# Side-chain changes in a nanobody against a glyoxalase-domain protein

The target is a glyoxalase/fosfomycin resistance/dioxygenase domain-containing protein.

Target sequence: MSKPETVDEKQAAPMAPFHLAVPVHSMKEAKHFYGTILALQEGHGTTQYQIYNMWGHQLVIHDAGPTYRCLDLPVAHDEIPMPHFGVCLSVPEFQWLAKHLTTQRVTFHIKPHVRYEGTHGEQWKMFLKDPSGNNLEFKALRDATKLLAKYDV

Starting nanobody, numbered sequentially along the chain: QVQLVESGGSLVQPGGSLRLSCAASGRTYILNAMGWFRQAPGKEREFVAAIRFGGGTKNYADSAKGRFTLSRDNTKNTVYLQMNSLKPDDTAVYYCAAQILNFEPNIEEDYLYWGQGTQVTVSS

Computed backbone of the complex, before any changes:
Amino acid sequence: MSKPETVDEKQAAPMAPFHLAVPVHSMKEAKHFYGTILALQEGHGTTQYQIYNMWGHQLVIHDAGPTYRCLDLPVAHDEIPMPHFGVCLSVPEFQWLAKHLTTQRVTFHIKPHVRYEGTHGEQWKMFLKDPSGNNLEFKALRDATKLLAKYDV
Amino acid sequence: QVQLVESGGSLVQPGGSLRLSCAASGRTYILNAMGWFRQAPGKEREFVAAIRFGGGTKNYADSAKGRFTLSRDNTKNTVYLQMNSLKPDDTAVYYCAAQILNFEPNIEEDYLYWGQGTQVTVSS
């Protein structure tokens, strides 16, 4: 059981979904990555784009031609790849996804790990790249109400 | 966070019918599918039926085909299992479960969220 009942979560209205479109160099390779590796549900699509349900948000991949590659910025700030996108999950959802991706033998850019374990600032992170080099980050906070908190750890 | 609550389990005679319900609450917009598993005493939990939310595709175990019908009420985030022509072999605890990724519907390990179960007994 993930947690005791909270009345507000049972009755909360859903947040407005976020929308993101990203370019890809091969619709075939990208559909394998997003639809099979990540196992996201497909929505409407054509030969030029495909919509995915990304934890309730809309992700669209667009054919940008075979020479497109997301450039790796030489950013030295904790070696975090830029730009990146993803979803803030609950800890059980994060752990479930990490297990799935490991079973799929995904090469992580930054392996699943936890920071500040055992504290209120506990967070989980992992990074992976799609076939075009677009960067994905999945993260989880122990307390989802801390999404915008200022940390003084 | 998603919670699943089953209802409708009871004692019925062989040949009878029963309708199970599973209501989902919380962050239900992350769910890709909901389904039913069952576990008879001393046996492994087994797949019964599942429905995908994106296309409405329904999958049934061989033991359920022709007797059980799965349906969904999108406005209530509720899935129903109509069970007809019940046999003593259908006696089990029936569990509702939900997937958050687009996995095969018949693999128990691919379901993250689970209900507490509802008992169905088909009298001998």
């Amino acid at each position: 059981m993930s947690k005791p009942e909270t009345v507000d979560e049972k009755q909360a209205a859903p947040m407005a979904p976020f929308h993101l479109a990203v370019p890809v160099h091969s619709m075939k390779e990208a559909k394998h990555f997003y639809g099979t590796i990540l196992a996201l549900q497909e929505g409407h699509g054509t030969t030029q784009y495909q919509i995915y349900n990304m934890w309730g948000h809309q992700l669209v991949i667009h054919d940008a031609g075979p020479t497109y590659r997301c450039l790796d910025l030489p950013v030295a700030h904790d070696e975090i790849p830029m730009p990146h996108f993803g979803v803030c999950l609950s800890v059980p959802e994060f752990q479930w996804l990490a297990k799935h991706l490991t079973t799929q033998r995904v090469t992580f850019h930054i392996k699943p790990h936890v920071r500040y374990e055992g504290t209120h600032g506990e967070q989980w992170k992992m990074f992976l790249k799609d076939p075009s080099g677009n960067n994905l980050e999945f993260k989880a906070l122990r307390d989802a109400t801390k999404l915008l908190a200022k940390y003084d750890v | 966070q998603v919670q699943l609550v089953e209802s409708g389990g009871s004692l019925v005679q062989p040949g009878g019918s029963l309708r199970l319900s599973c209501a989902a609450s919380g962050r239900t917009y992350i769910l890709n599918a909901m389904g039913w598993f069952r576990q008879a005493p001393g046996k492994e939990r087994e797949f019964v039926a599942a429905i995908r939310f994106g296309g409405g595709t329904k999958n049934y175990a061989d033991s359920a085909k022709g007797r059980f019908t799965l349906s969904r009420d999108n406005t209530k985030n509720t899935v129903y299992l109509q069970m007809n022509s019940l046999k003593p072999d259908d006696t089990a605890v029936y569990y509702c479960a939900a997937q958050i990724l687009n996995f095969e519907p018949n693999i128990e390990e691919d379901y993250l969220y689970w209900g507490q179960g509802t008992q169905v007994t088909v009298s001998s």

All structures and outcomes here come from computed predictions, not from measurements of binding.

## 1. Y113E

Y113E, in CDR3, was predicted to diminish binding sharply. In the starting design, Tyr113 hydrogen-bonded to Glu93 on a target helix, whereas the variant could not be placed reliably. Glutamate probably removed a hydrogen-bond donor and set one negative charge against another. The starting design remained the parent, the best so far.

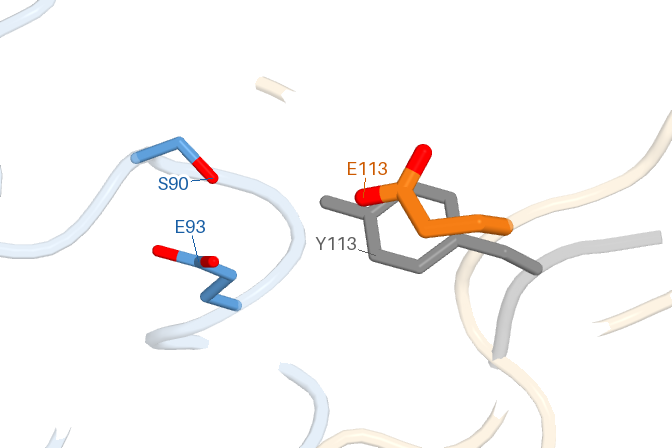
Y113E with target Ser90 and Glu93, showing the old side chain in gray, the new one in orange and target residues in blue. Dashes in these pictures mark polar contacts in a single prediction; the text counts only contacts that most of the models share.

## 2. Y111D

The predicted effect of Y111D, also in CDR3, was strongly negative. Tyr111 had only grazed the target's Trp96, yet with aspartate the binding mode became uncertain. So light a contact does not explain the loss; the ring may instead help support the loop. The change was dropped.

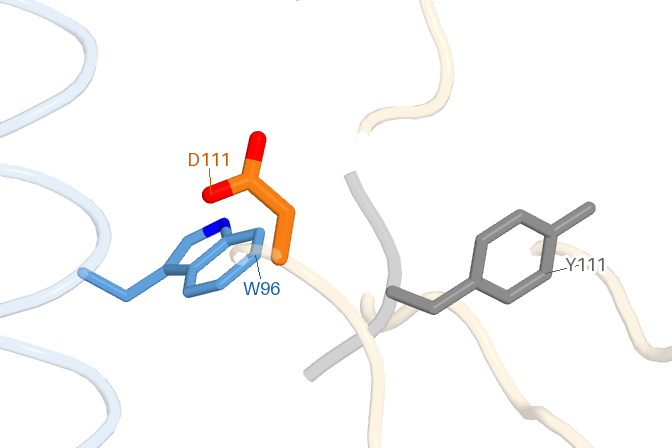
Y111D laid onto the parent's pose, with target Trp96.

## 3. L112V

With L112V in CDR3, predicted binding was weaker. Leu112 had rested against Glu93 and Trp96 on the target helix, and the variant gave no trustworthy arrangement of the complex. Valine is still hydrophobic, but may be too short to fill the same space. Leucine stayed.

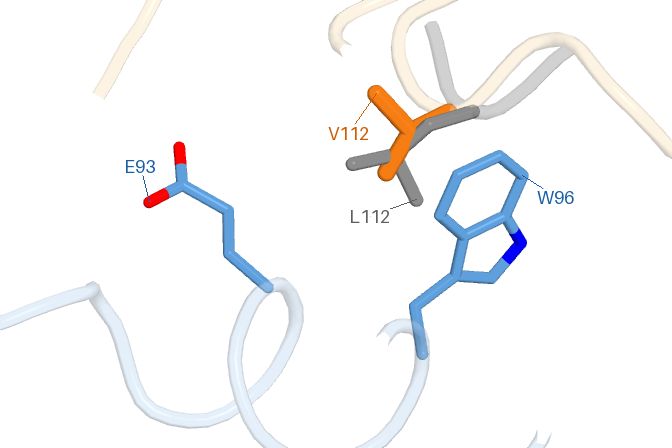
L112V with target Glu93 and Trp96.

## 4. I100N

I100N was predicted to be highly deleterious. The nanobody's Ile100, in CDR3, had also lain against target Glu93 and Trp96, and no dependable pose emerged without it. Asparagine is similar in size, so the likely problem was a polar amide, costly to strip of water, facing the indole ring. The parent was unchanged.

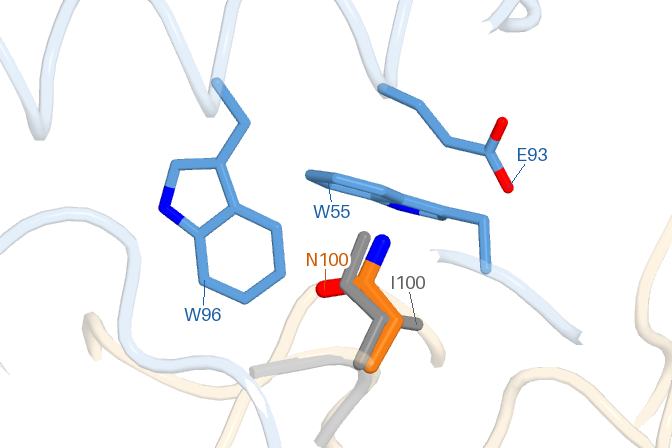
I100N with target Trp55, Glu93 and Trp96.

## 5. G54A

G54A, in CDR2, was predicted to be neutral. Gly54 had brushed Gln41 in a target loop, and alanine made firmer contact with it. There seemed to be room for a methyl group but little to gain from it, and the change was not kept.

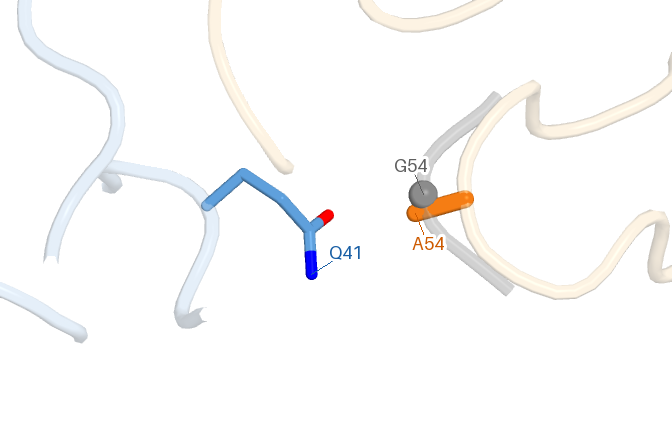
G54A with target Gln41.

## 6. N32I

N32I, in CDR1, was predicted to boost binding greatly. Asn32 had made only glancing contact with the target's Gln41 and Asn53. Isoleucine settled against Gln41, and nanobody Phe53 gained a backbone hydrogen bond to that same residue. A glutamine offers methylene groups as well as an amide, so a nonpolar neighbour plausibly fitted better than an asparagine with no steady hydrogen-bond partner. This design became the parent.

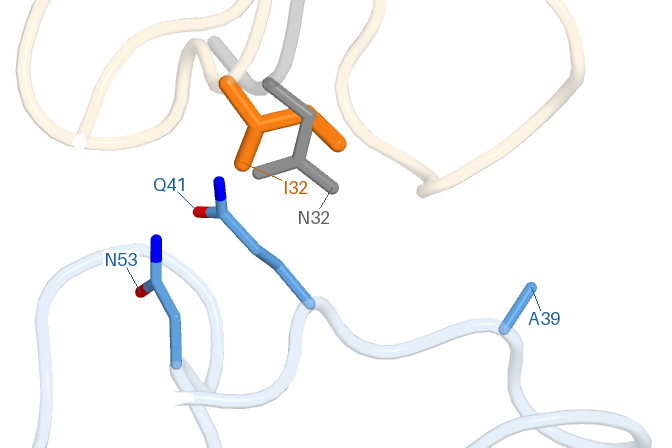
N32I with target Ala39, Gln41 and Asn53.

## 7. L112V

On the parent carrying Ile32, L112V was predicted to diminish binding. Valine kept leucine's contact with target Trp96 but no longer reached Glu93. Elsewhere, nanobody Ile100 lost a backbone hydrogen bond to Trp55, and Leu101 lost contact with the target's His100. Nanobody Tyr29 gained contact with Pro14, and Glu109 a backbone hydrogen bond to Trp96, but these apparently did not compensate. Both backgrounds thus suggested that leucine's reach matters, and it was retained.

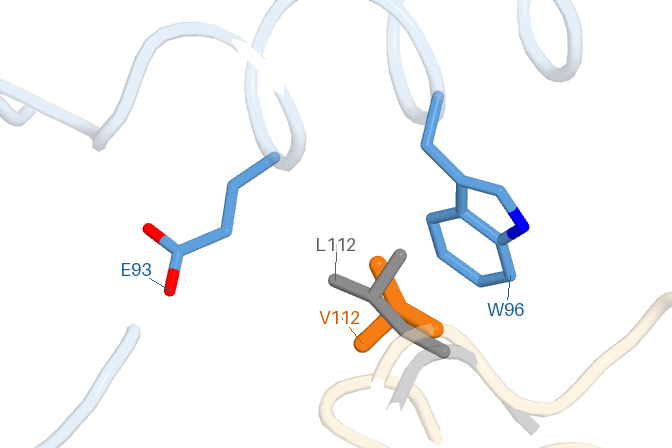
L112V in the Ile32 background, with target Glu93 and Trp96.

## 8. F103W

Predicted binding was much weaker with F103W in CDR3. Phe103 had nestled against the target's Ala39, Trp96 and His100, where a loop meets the helix. The tryptophan variant could not be positioned with confidence, perhaps because its double ring was too bulky for that space. It was set aside.

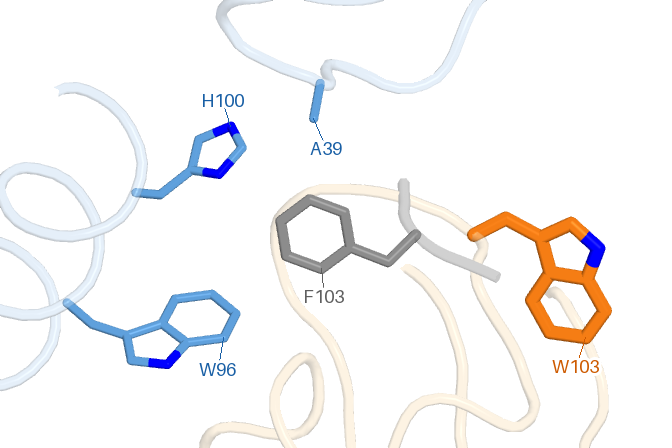
F103W laid onto the parent's pose, with target Ala39, Trp96 and His100.

## 9. I100F

I100F was predicted to be essentially neutral. Phenylalanine preserved isoleucine's backbone hydrogen bond to target Trp55 and its contacts with Glu93 and Trp96, and also leaned on Trp55. Taken with the asparagine result, this suggested that the position needs nonpolar character but gains nothing from extra bulk. The parent kept isoleucine.

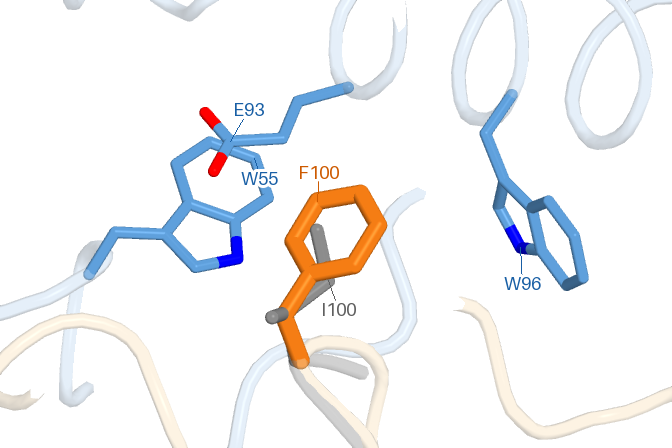
I100F with target Trp55, Glu93 and Trp96.

## 10. F103L

The predicted effect of F103L was positive. Leucine touched the same target residues as phenylalanine, namely Ala39, Trp96 and His100, so the contacts alone do not account for the gain. A snug site that accommodates a smaller, more flexible side chain would fit both this result and the one with tryptophan. Leu103 joined Ile32 in the new parent.

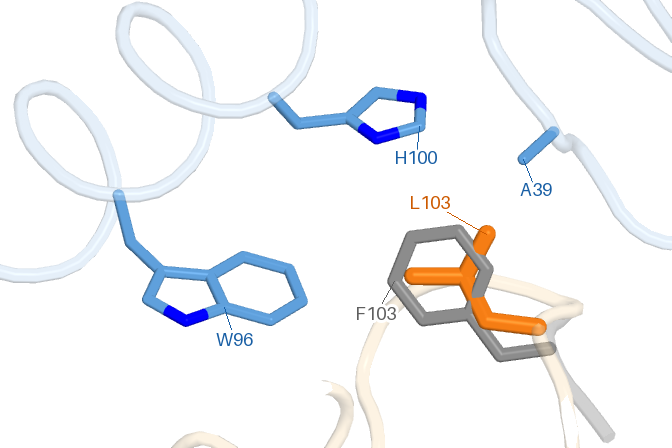
F103L with target Ala39, Trp96 and His100.

## 11. Y111S

Y111S was predicted to be strongly deleterious. Tyr111 still made only marginal contact with target Trp96, yet the serine variant had no well-defined placement. Serine is uncharged and has a hydroxyl, so the earlier loss with aspartate was probably about more than charge. Both changes removed the aromatic ring. Tyrosine was kept.

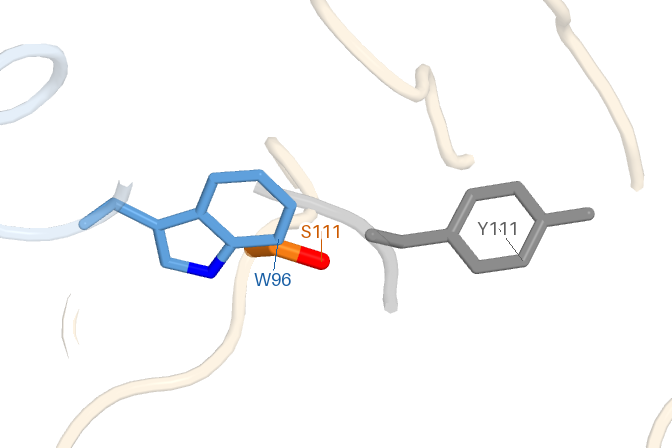
Y111S laid onto the parent's pose, with target Trp96.

## 12. N102G

N102G, in CDR3, was predicted to diminish binding substantially. Asn102 had formed a main-chain hydrogen bond with the backbone of target Ala39 while its side chain lay against Gln41. Glycine kept the bond but lost the Gln41 contact. That loss, perhaps with added flexibility in the loop, may explain the result. The change was discarded.

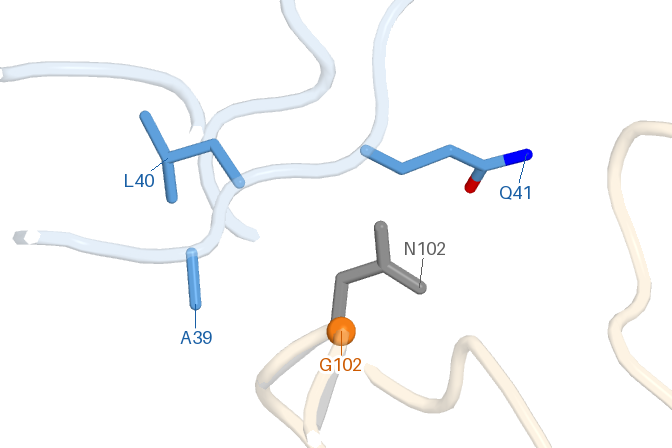
N102G with target Ala39, Leu40 and Gln41.

## 13. Y113R

Y113R made predicted binding far weaker. Tyr113 had both hydrogen-bonded to target Glu93 and rested against it; arginine instead formed a salt bridge with Glu93 and a hydrogen bond to Ser90.

Those looked attractive, but the surroundings shifted. Nanobody Ile30 lost contact with Glu93, and Ile100 lost its Trp96 contact and its backbone hydrogen bond to Trp55, although it now leaned on Trp55. Glu109 gained a backbone hydrogen bond to Trp96. Since both charges fared badly at position 113, tyrosine's shape probably mattered along with its hydroxyl. It stayed in the parent.

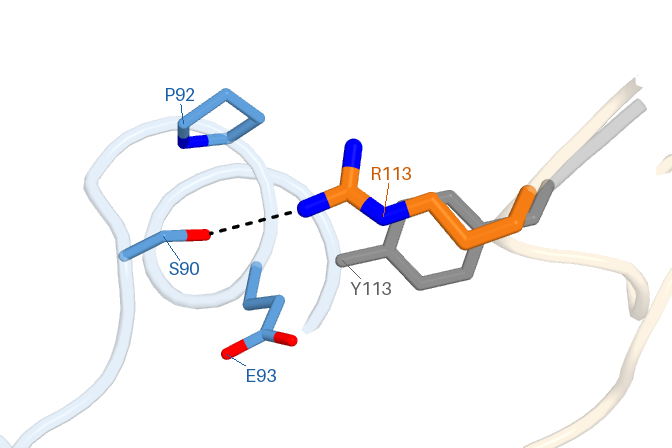
Y113R with target Ser90, Pro92 and Glu93.

## 14. Y111R

For Y111R, the predicted effect was markedly negative. Tyrosine's faint contact with target Trp96 gave way to an unreliable model of the complex. Acidic, small polar and long basic replacements had now behaved alike, which pointed to a role for the ring in shaping CDR3, though the target contacts could not establish that. The change was not adopted.

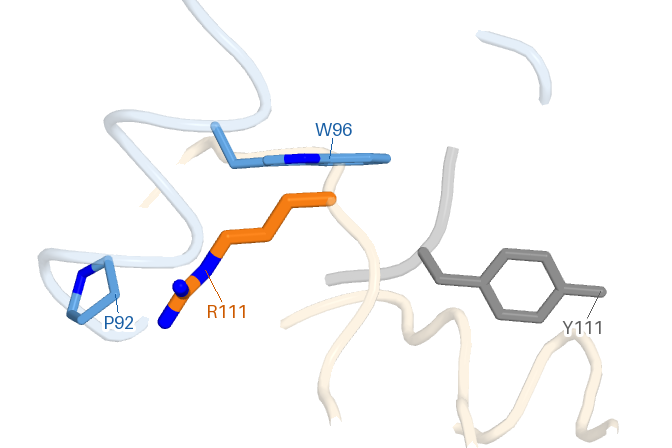
Y111R laid onto the parent's pose, with target Pro92 and Trp96.

## 15. G26L

With G26L in CDR1, predicted binding was about unchanged. Gly26 had skimmed the target's Gln11 and Ala12, while leucine found no consistent partner, and nanobody Ile30 lost its contact with Glu93. The position seemed too peripheral for a hydrophobic side chain to contribute, and glycine remained.

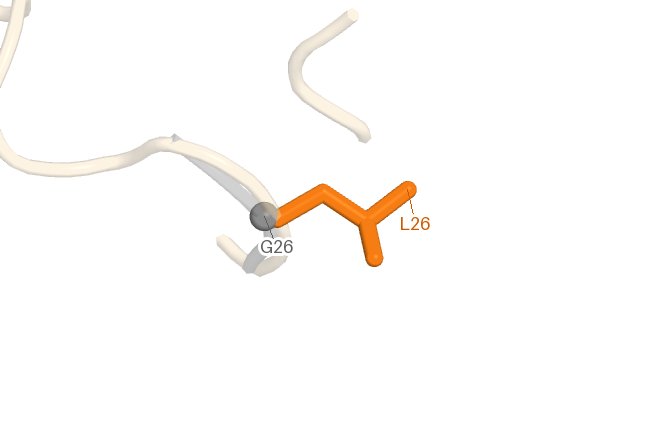
Close-up of G26L, with no target residue near enough to be drawn.

## 16. I100V

I100V was predicted to be beneficial. Valine kept isoleucine's contact with target Trp96 and settled against Trp55, giving up the Glu93 contact and the backbone hydrogen bond to Trp55. Nanobody Leu112 gained contact with Trp55, and Tyr29 with Gly56. Meanwhile, Ile30 parted from Glu93, Leu101 parted from Leu97, and Phe53 lost its backbone hydrogen bond to Gln41.

Such a mixed exchange does not clearly explain the gain, but a smaller nonpolar side chain may have let the loops sit more comfortably around Trp55. The change was carried forward.

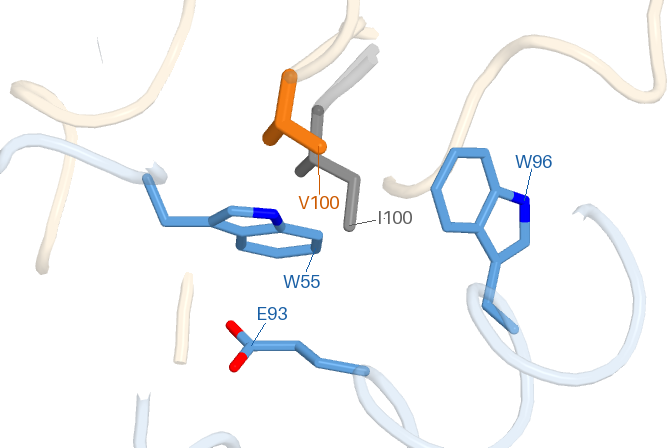
I100V with target Trp55, Glu93 and Trp96.

## The final design and what the target favors

The best design overall was N32I/I100V/F103L. Its interface was modelled with confidence, and its predicted binding was far stronger than that of the starting nanobody.

Final sequence: QVQLVESGGSLVQPGGSLRLSCAASGRTYILIAMGWFRQAPGKEREFVAAIRFGGGTKNYADSAKGRFTLSRDNTKNTVYLQMNSLKPDDTAVYYCAAQVLNLEPNIEEDYLYWGQGTQVTVSS

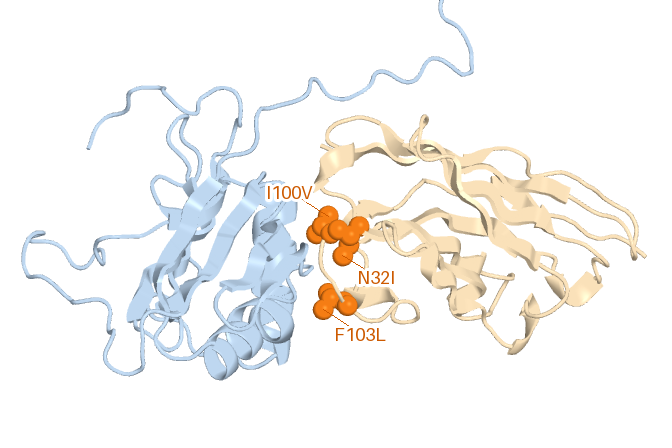
The whole final complex, with the target in pale blue, the nanobody in pale orange and the side chains that differ from the start as orange spheres.

The predictions favored a largely aliphatic CDR3 surface against the target's Trp96 and neighbouring Ala39, Trp55 and His100. Position 100 needed a nonpolar side chain, with valine the best tried. Position 103 preferred leucine to aromatic rings, and position 112 preferred leucine to valine. In CDR1, isoleucine at 32 against target Gln41 gave the largest predicted gain. Nanobody Ile30 and Leu101 added to the nonpolar surface, but were never varied.

Among polar contacts, the predictions favored Tyr113 at target Glu93, which also formed a salt bridge with the untested nanobody Arg27. They preferred asparagine to glycine at 102, where the backbone bonded to target Ala39, and supported keeping Tyr111 despite its slight contact.

By these predictions, the changes to avoid were a polar amide at 100, tryptophan at 103, glycine at 102, a shorter side chain at 112, charges at 113, and charged or small polar residues at 111. Added bulk at 26 or 54 offered no predicted benefit. Overall, the target appeared to reward well-sized nonpolar side chains more than extra bulk or a new salt bridge.